Nanobody variants against a ChrR-like cupin domain

Target, the ChrR-like cupin domain-containing protein of Xaviernesmea oryzae: MIHQQNLARQWKQTPYPGVAVAILAAYEEGGTQALLHFEAGARLPAHRHPGWESIYILEGSLEINGLIVLQGDHVLLPAGEVHEVVARETCIYMALSQRSGVDIMDDA

Starting nanobody (VHH): DVQLVESGGGLVQAGGSLRLSCAASGFTFSKSDMYWGRQAPGKGREWVSGISATNNFPAYASSVKGRFTISRDNAKNTLYLQMNNLKPEDTALYYCVKAARANIYFPEGLSEGDYWGQGTQVTVSS

Residues are numbered sequentially along each chain, without an antibody numbering scheme. Every structure and binding outcome here comes from prediction, and none has been measured.

At the start, the nanobody's CDR2 lies over the target's Q13–Y16 loop. In CDR3, R101 rests against target P50 and G101, A102 pairs backbones with target V102, and I104 sits among target Y16, L44, H47, V102 and I104. Binder Y105 meets the strand residues V21 and L36, while binder K31 and E108 form salt bridges with target D106 and K12, respectively. Replacements are always in the binder, and each variant is compared with the parent sequence, the best design up to that point.

1. T54S and F57Y, both in CDR2, are together predicted to weaken binding. In the parent sequence, T54 contacts target P15 and Y16, and F57 covers target Q13, T14 and P15. The variant cannot be placed reliably on the target. Losing a methyl group and adding a hydroxyl may make a poorer cover for the proline, but the two effects cannot be separated. Neither replacement is kept.

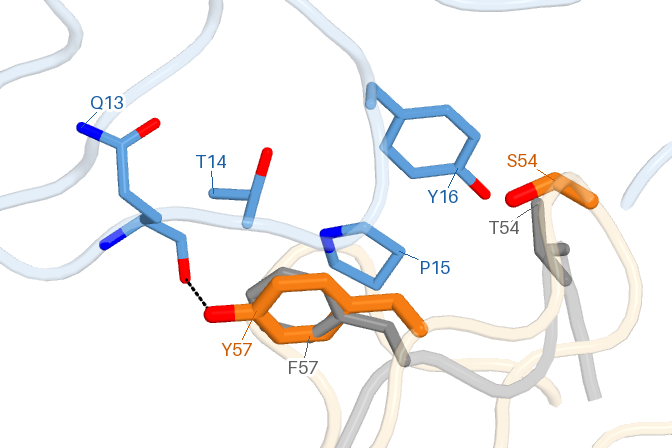
F57Y and T54S beside target Q13, T14, P15 and Y16, with old side chains in gray, new ones in orange and target residues in blue. These views use one predicted model apiece and draw its polar contacts as dashes; the discussion ignores those that don't recur across predictions.

2. F106L and G109I in CDR3 are computed to be favorable. G109 has no consistent contact, whereas I109 lies against target A26 and Y27, plausibly burying nonpolar surface that glycine leaves open. Position 106 gives up target P15 and only grazes I23. Binder Y105 also shifts, gaining target T14 and I23 and losing L36. The gain belongs to the pair, and both enter the parent sequence.

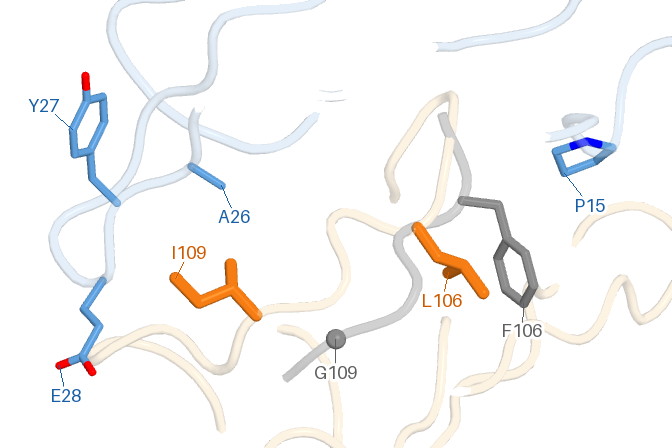
G109I and F106L with target P15, A26, Y27 and E28.

3. The CDR3 replacements R101I, I104W and Y105I are predicted to destabilize the complex greatly. In the parent sequence, R101 now forms a salt bridge with target D103, I104 nestles among target Y16, L44, H47 and V102, and Y105 spans target T14, V21, I23 and A34 while hydrogen bonding to T32. No dependable binding mode remains. Lost charge, excess bulk at 104 and the missing phenol could each contribute, and all are discarded.

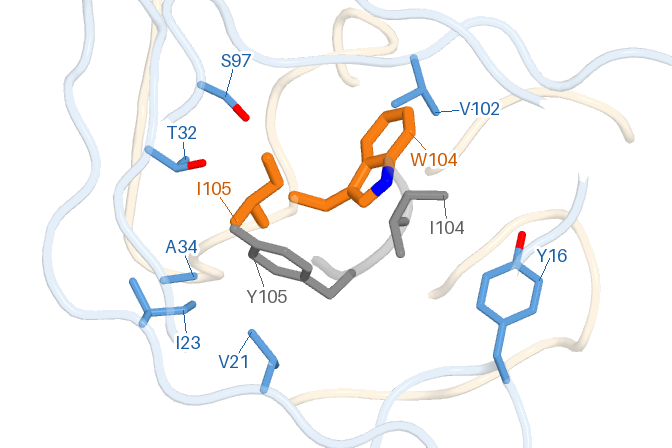
I104W and Y105I, laid onto the parent's pose, with target Y16, V21, I23, T32, A34 and V102.

4. With I104L and Y105Q, the variant comes out far behind in the prediction. The model finds no convincing arrangement for the complex. Leucine matches isoleucine in size but branches differently, which could matter between target Y16, L44 and H47. Glutamine offers no ring to the nonpolar V21, I23 and A34. Either change may be responsible, and the parent sequence stays.

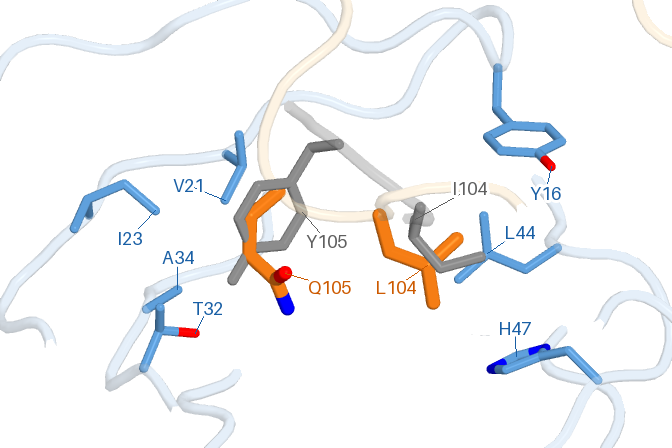
I104L and Y105Q among target Y16, V21, I23, T32, A34, L44 and H47.

5. R101Y with I104P is strongly disfavored by the calculation. The placement of the nanobody becomes uncertain. Tyrosine cannot reproduce the arginine's salt bridge to target D103, while proline constrains the CDR3 backbone and would probably reach less far toward target L44 and H47. Both are dropped.

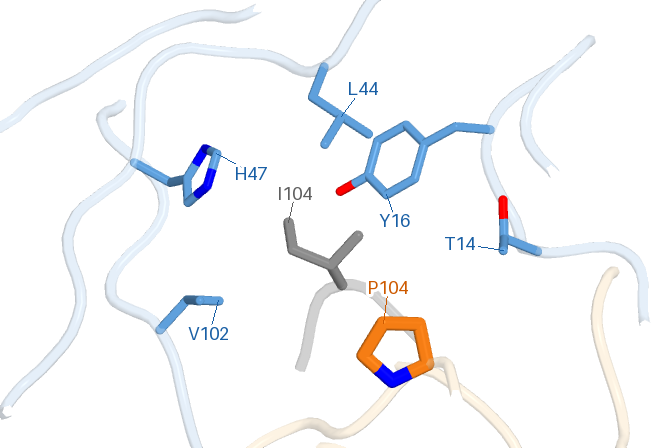
I104P, laid onto the parent's pose, near target T14, Y16, L44, H47 and V102.

6. N55I in CDR2, combined with A102F and S111G in CDR3, is predicted to weaken binding sharply. In the parent sequence, N55 hydrogen bonds to the backbone of target P15, A102 pairs backbones with target V102, and S111 just brushes target E28. The variant has no trustworthy pose. Isoleucine cannot make the asparagine's bond, phenylalanine might disturb the backbone pairing, and glycine could loosen the loop. None is tested alone, and none is kept.

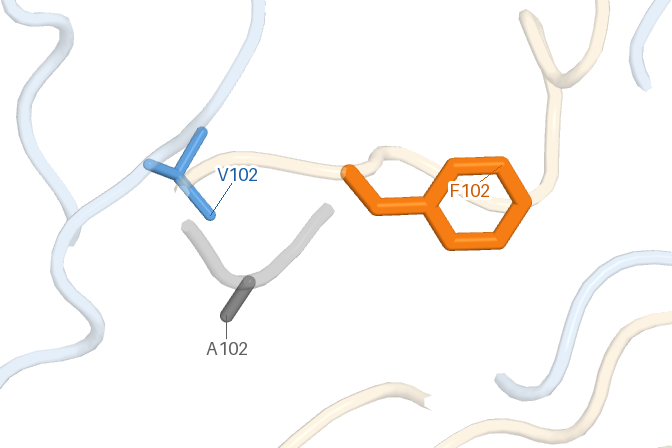
A102F, laid onto the parent's pose, next to target V102.

7. R101K, alone in CDR3, is computed to be unfavorable. Although lysine keeps the positive charge, the complex is no longer modelled with confidence. Arginine's flat guanidinium group and longer reach may be what let it lie along target P50 and G101 while also engaging D103. Charge alone appears insufficient, so R101 remains.

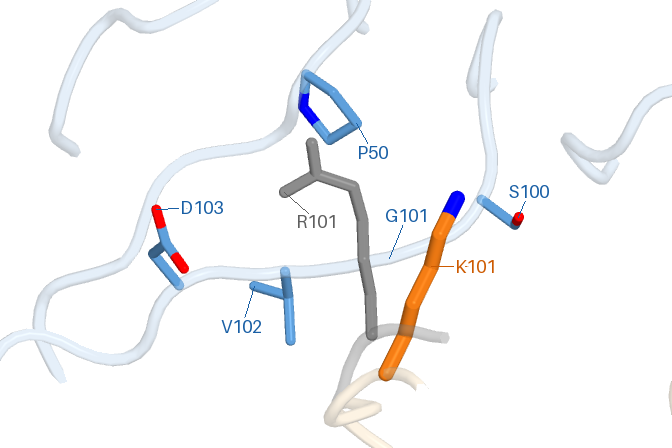
R101K with target P50, S100, G101, V102 and D103.

8. S52Y in CDR2 is predicted to stabilize the complex substantially. Serine scarcely reaches target P15, whereas tyrosine rests against it. Aromatic rings are good partners for proline, which likely explains much of the gain. Elsewhere, the backbone of binder framework residue Y60 gains a hydrogen bond to target K12, and binder Y105 adds packing against target T32 and L36 while leaving T14. Binder N55 loses its bond to P15, so that bond seems dispensable in this setting. Y52 joins the parent sequence.

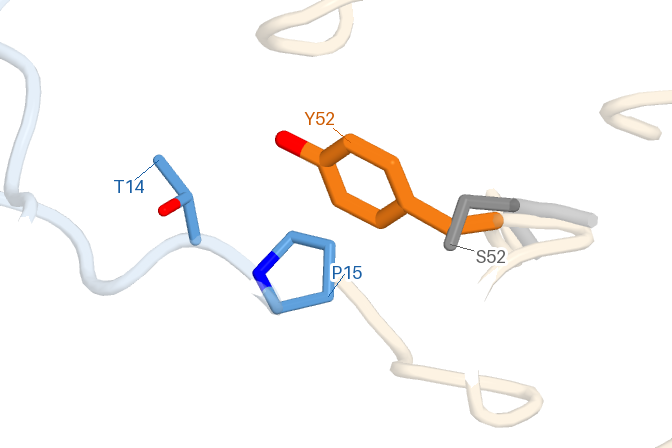
S52Y beside target T14 and P15.

9. The variant carrying T54V in CDR2 and A102R and S111L in CDR3 comes out ahead in the prediction. V54 keeps the contact with target P15, with a methyl in place of threonine's hydroxyl. R102 preserves the backbone hydrogen bond to target V102, showing that a long side chain can fit here. L111 lies against target E28, which serine hardly reaches, while binder I109 loses its contact with that residue. Better nonpolar coverage may help, though no single replacement can be credited. All are carried forward.

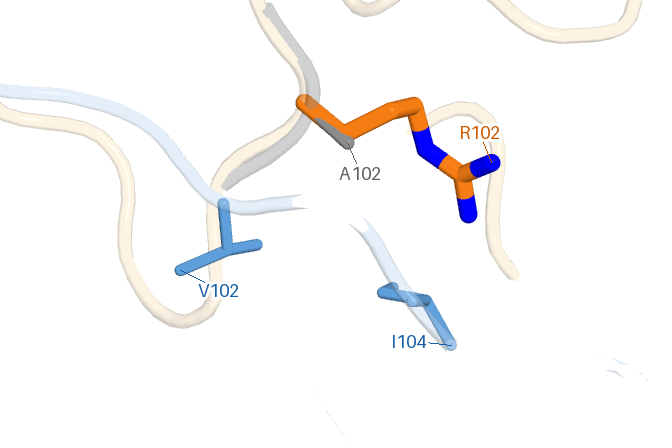
A102R with target V102 and I104.

10. The calculation disfavors N103L in CDR3. Asparagine only skims target G101 and V102, and leucine does the same while also brushing S100. These contacts do not explain the loss. Possibly the leucine stays exposed, or asparagine helps shape the loop. N103 is retained.

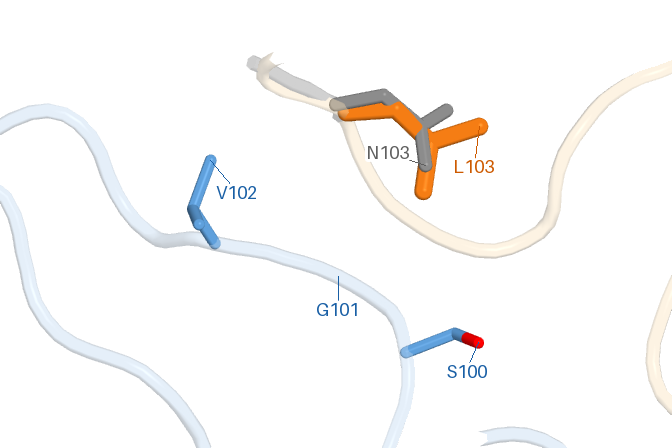
N103L near target S100, G101 and V102.

11. L106F, which restores the starting residue in CDR3, is predicted to strengthen binding. Both side chains make only glancing contact with target I23, and binder Y105 loses its packing against T32, so the interface offers no clear reason. The result hints that G109I supplies the gain in variant 2, although the surrounding sequence differs. F106 returns to the parent sequence.

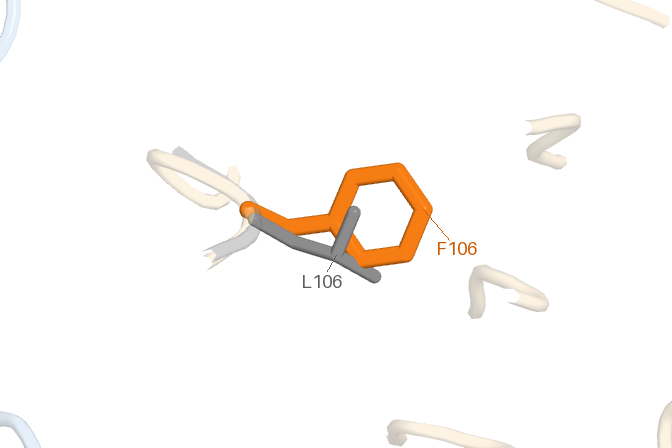
L106F, with no target residue close enough to be drawn.

12. I109F in CDR3 is computed to be highly unfavorable. Isoleucine lies along target A26, Y27 and, once again, E28. Phenylalanine keeps A26 but trades the others for T32. Binder Y105 picks up target H49, E53 and A95, while binder Y52, F57 and Y60 lose their contacts with P15, Q13 and K12, respectively. The larger ring appears to shift the whole nanobody, pulling CDR2 away from its loop. I109 stays.

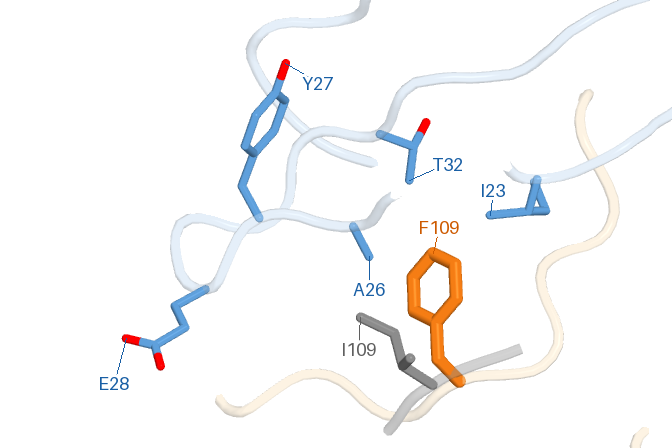
I109F with target I23, A26, Y27, E28 and T32.

13. Y105L and E112G in CDR3 are predicted to destabilize the complex markedly. Leucine still meets target V21 and I23, but loses A34, L36 and the hydrogen bond to T32. G112 keeps the backbone hydrogen bond to target E28 and sheds a negative charge close to E28 and E29, but also gives up packing against E28. Binder E108 gains contact with target I23. The shorter reach at 105 is a plausible cause, though a more flexible backbone at 112 may contribute. The parent sequence is unchanged.

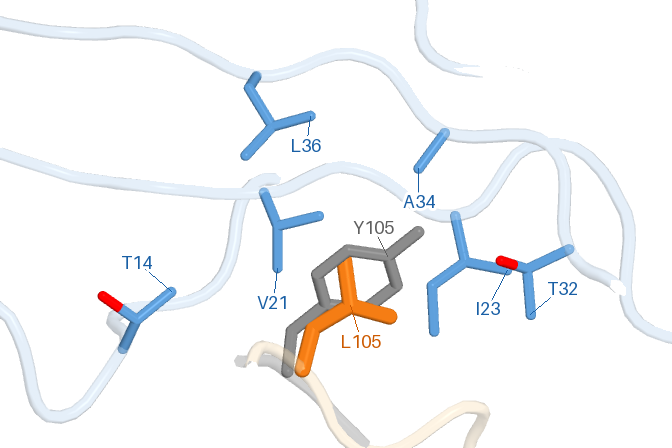
Y105L among target T14, V21, I23, T32, A34 and L36.

14. Pairing N103L with Y105I in CDR3 puts the variant behind in the prediction. L103 again merely skims target G101 and V102. I105 keeps target V21 and I23 but loses A34, L36 and the bond to T32, while binder E112 gains contact with target E29. Because N103L is disfavored by itself in variant 10, the share due to isoleucine is unclear. Neither is adopted.

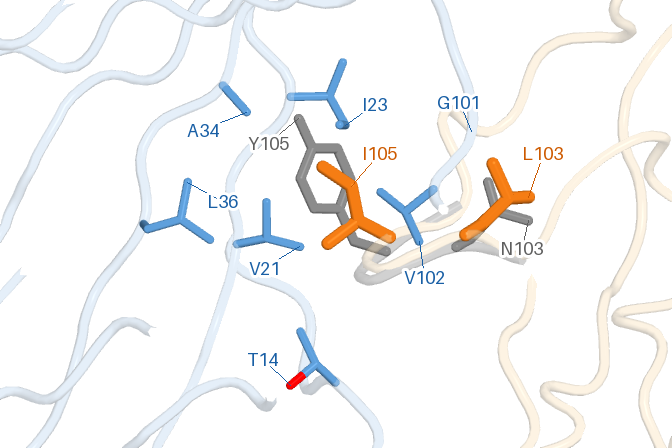
Y105I and N103L with target V21, I23, A34, L36, G101 and V102.

15. On its own, Y105N in CDR3 is predicted to weaken binding severely. The model no longer settles on a credible complex. Asparagine can form hydrogen bonds, but is probably too short and polar to cover target V21, I23, A34 and L36 while reaching T32. This variant isolates the value of the tyrosine, which is kept.

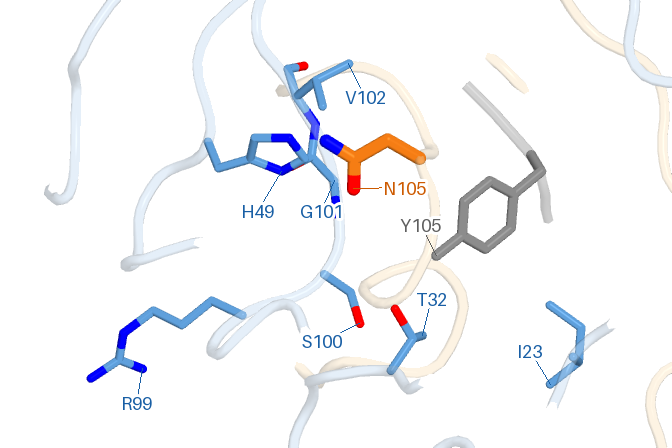
Y105N, laid onto the parent's pose, with target I23, T32, H49 and R99–V102.

16. The calculation heavily disfavors R101E in CDR3. No reliable pose emerges. Glutamate would put a negative charge where arginine pairs with target D103, and is shorter than the side chain that lies along P50 and G101. The loss is larger than for lysine in variant 7, consistent with both charge and shape mattering, although the parent sequences differ. R101 is retained.

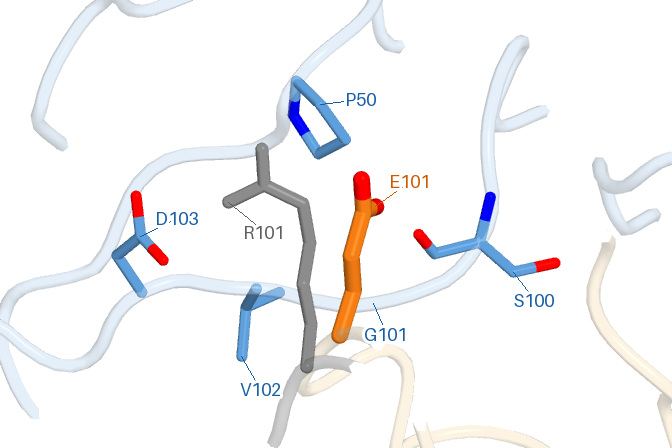
R101E, laid onto the parent's pose, near target P50, S100, G101, V102 and D103.

17. Together, I104T and Y105K in CDR3 are computed to be very unfavorable. The nanobody's position on the target is left in doubt. Threonine keeps isoleucine's branching but is smaller and brings a hydroxyl toward target Y16, L44 and V102. Lysine would bring a charge to the nonpolar patch around target V21 and L36. Either could be costly, and both are set aside.

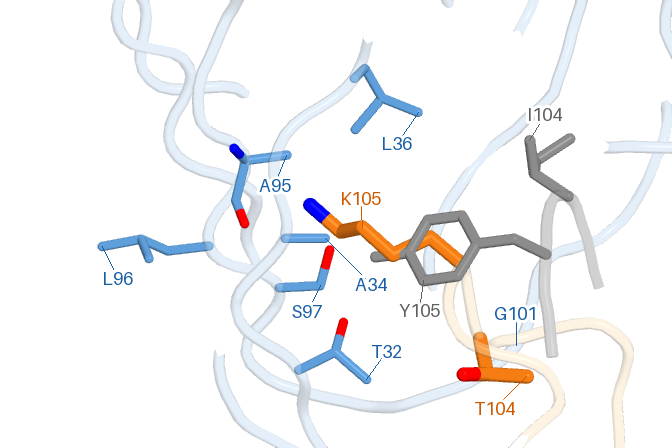
Y105K and I104T, laid onto the parent's pose, with target T32, A34, L36, A95–S97 and G101.

18. Y52N in CDR2 with I104T in CDR3 comes out well behind in the prediction. This variant also lacks a well-defined binding mode. Asparagine removes the ring that rests on target P15, and threonine offers less nonpolar surface to target Y16, L44, H47 and V102. The individual costs are unknown, and the parent sequence stands.

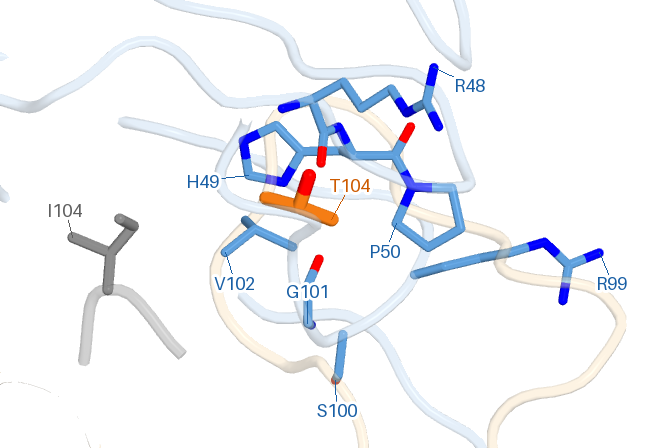
I104T, laid onto the parent's pose, near target R48, H49, P50 and R99–V102.

The best design overall is variant 11: DVQLVESGGGLVQAGGSLRLSCAASGFTFSKSDMYWGRQAPGKGREWVSGIYAVNNFPAYASSVKGRFTISRDNAKNTLYLQMNNLKPEDTALYYCVKAARRNIYFPEILLEGDYWGQGTQVTVSS

It differs from the start by S52Y, T54V, A102R, G109I and S111L, and is predicted to bind far more strongly, with a confidently modelled interface. In that model, binder R102 also contacts target I104 and forms a salt bridge with D107. Binder K31 hydrogen bonds to the backbone of target A108, and framework S62 to target Q10.

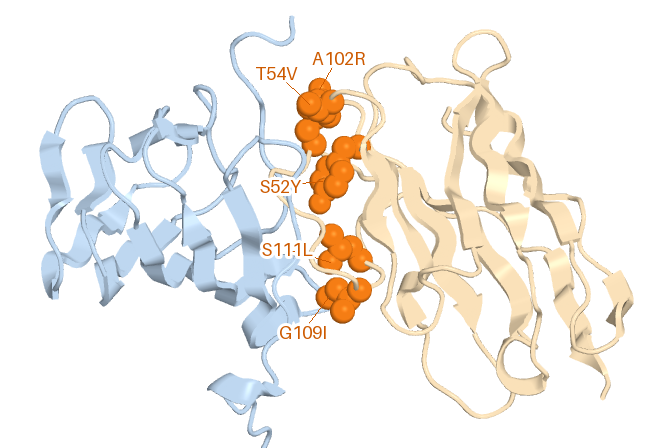
The whole final complex, with the target in pale blue, the binder in pale orange and side chains that differ from the start as orange spheres.

Against this target, the predictions favor a CDR2 that covers the P15 loop with aromatic and nonpolar side chains. Tyrosine at binder position 52 is the clearest single gain, and it sits alongside V54 and F57.

In CDR3, they favor arginine at 101, facing target P50 and D103, and tyrosine at 105, spanning the nonpolar strand residues and bonding to T32. Isoleucine at 104 sits among target Y16, L44, H47 and V102. Every variant that replaces it fares much worse, though it is never changed alone. Binder positions 102 and 112 supply backbone hydrogen bonds to target V102 and E28. A medium-sized aliphatic side chain, isoleucine, suits position 109 beside target A26 and Y27, and leucine at 111 is accommodated against E28. N103 and F106 are preferred to leucine for reasons the contacts leave open.

The calculations argue against lysine or a reversed charge at 101, a small polar residue at 105, and a bulky ring at 109. They also advise caution with shorter aliphatic residues at 105 and with any change of size, shape or polarity at 104.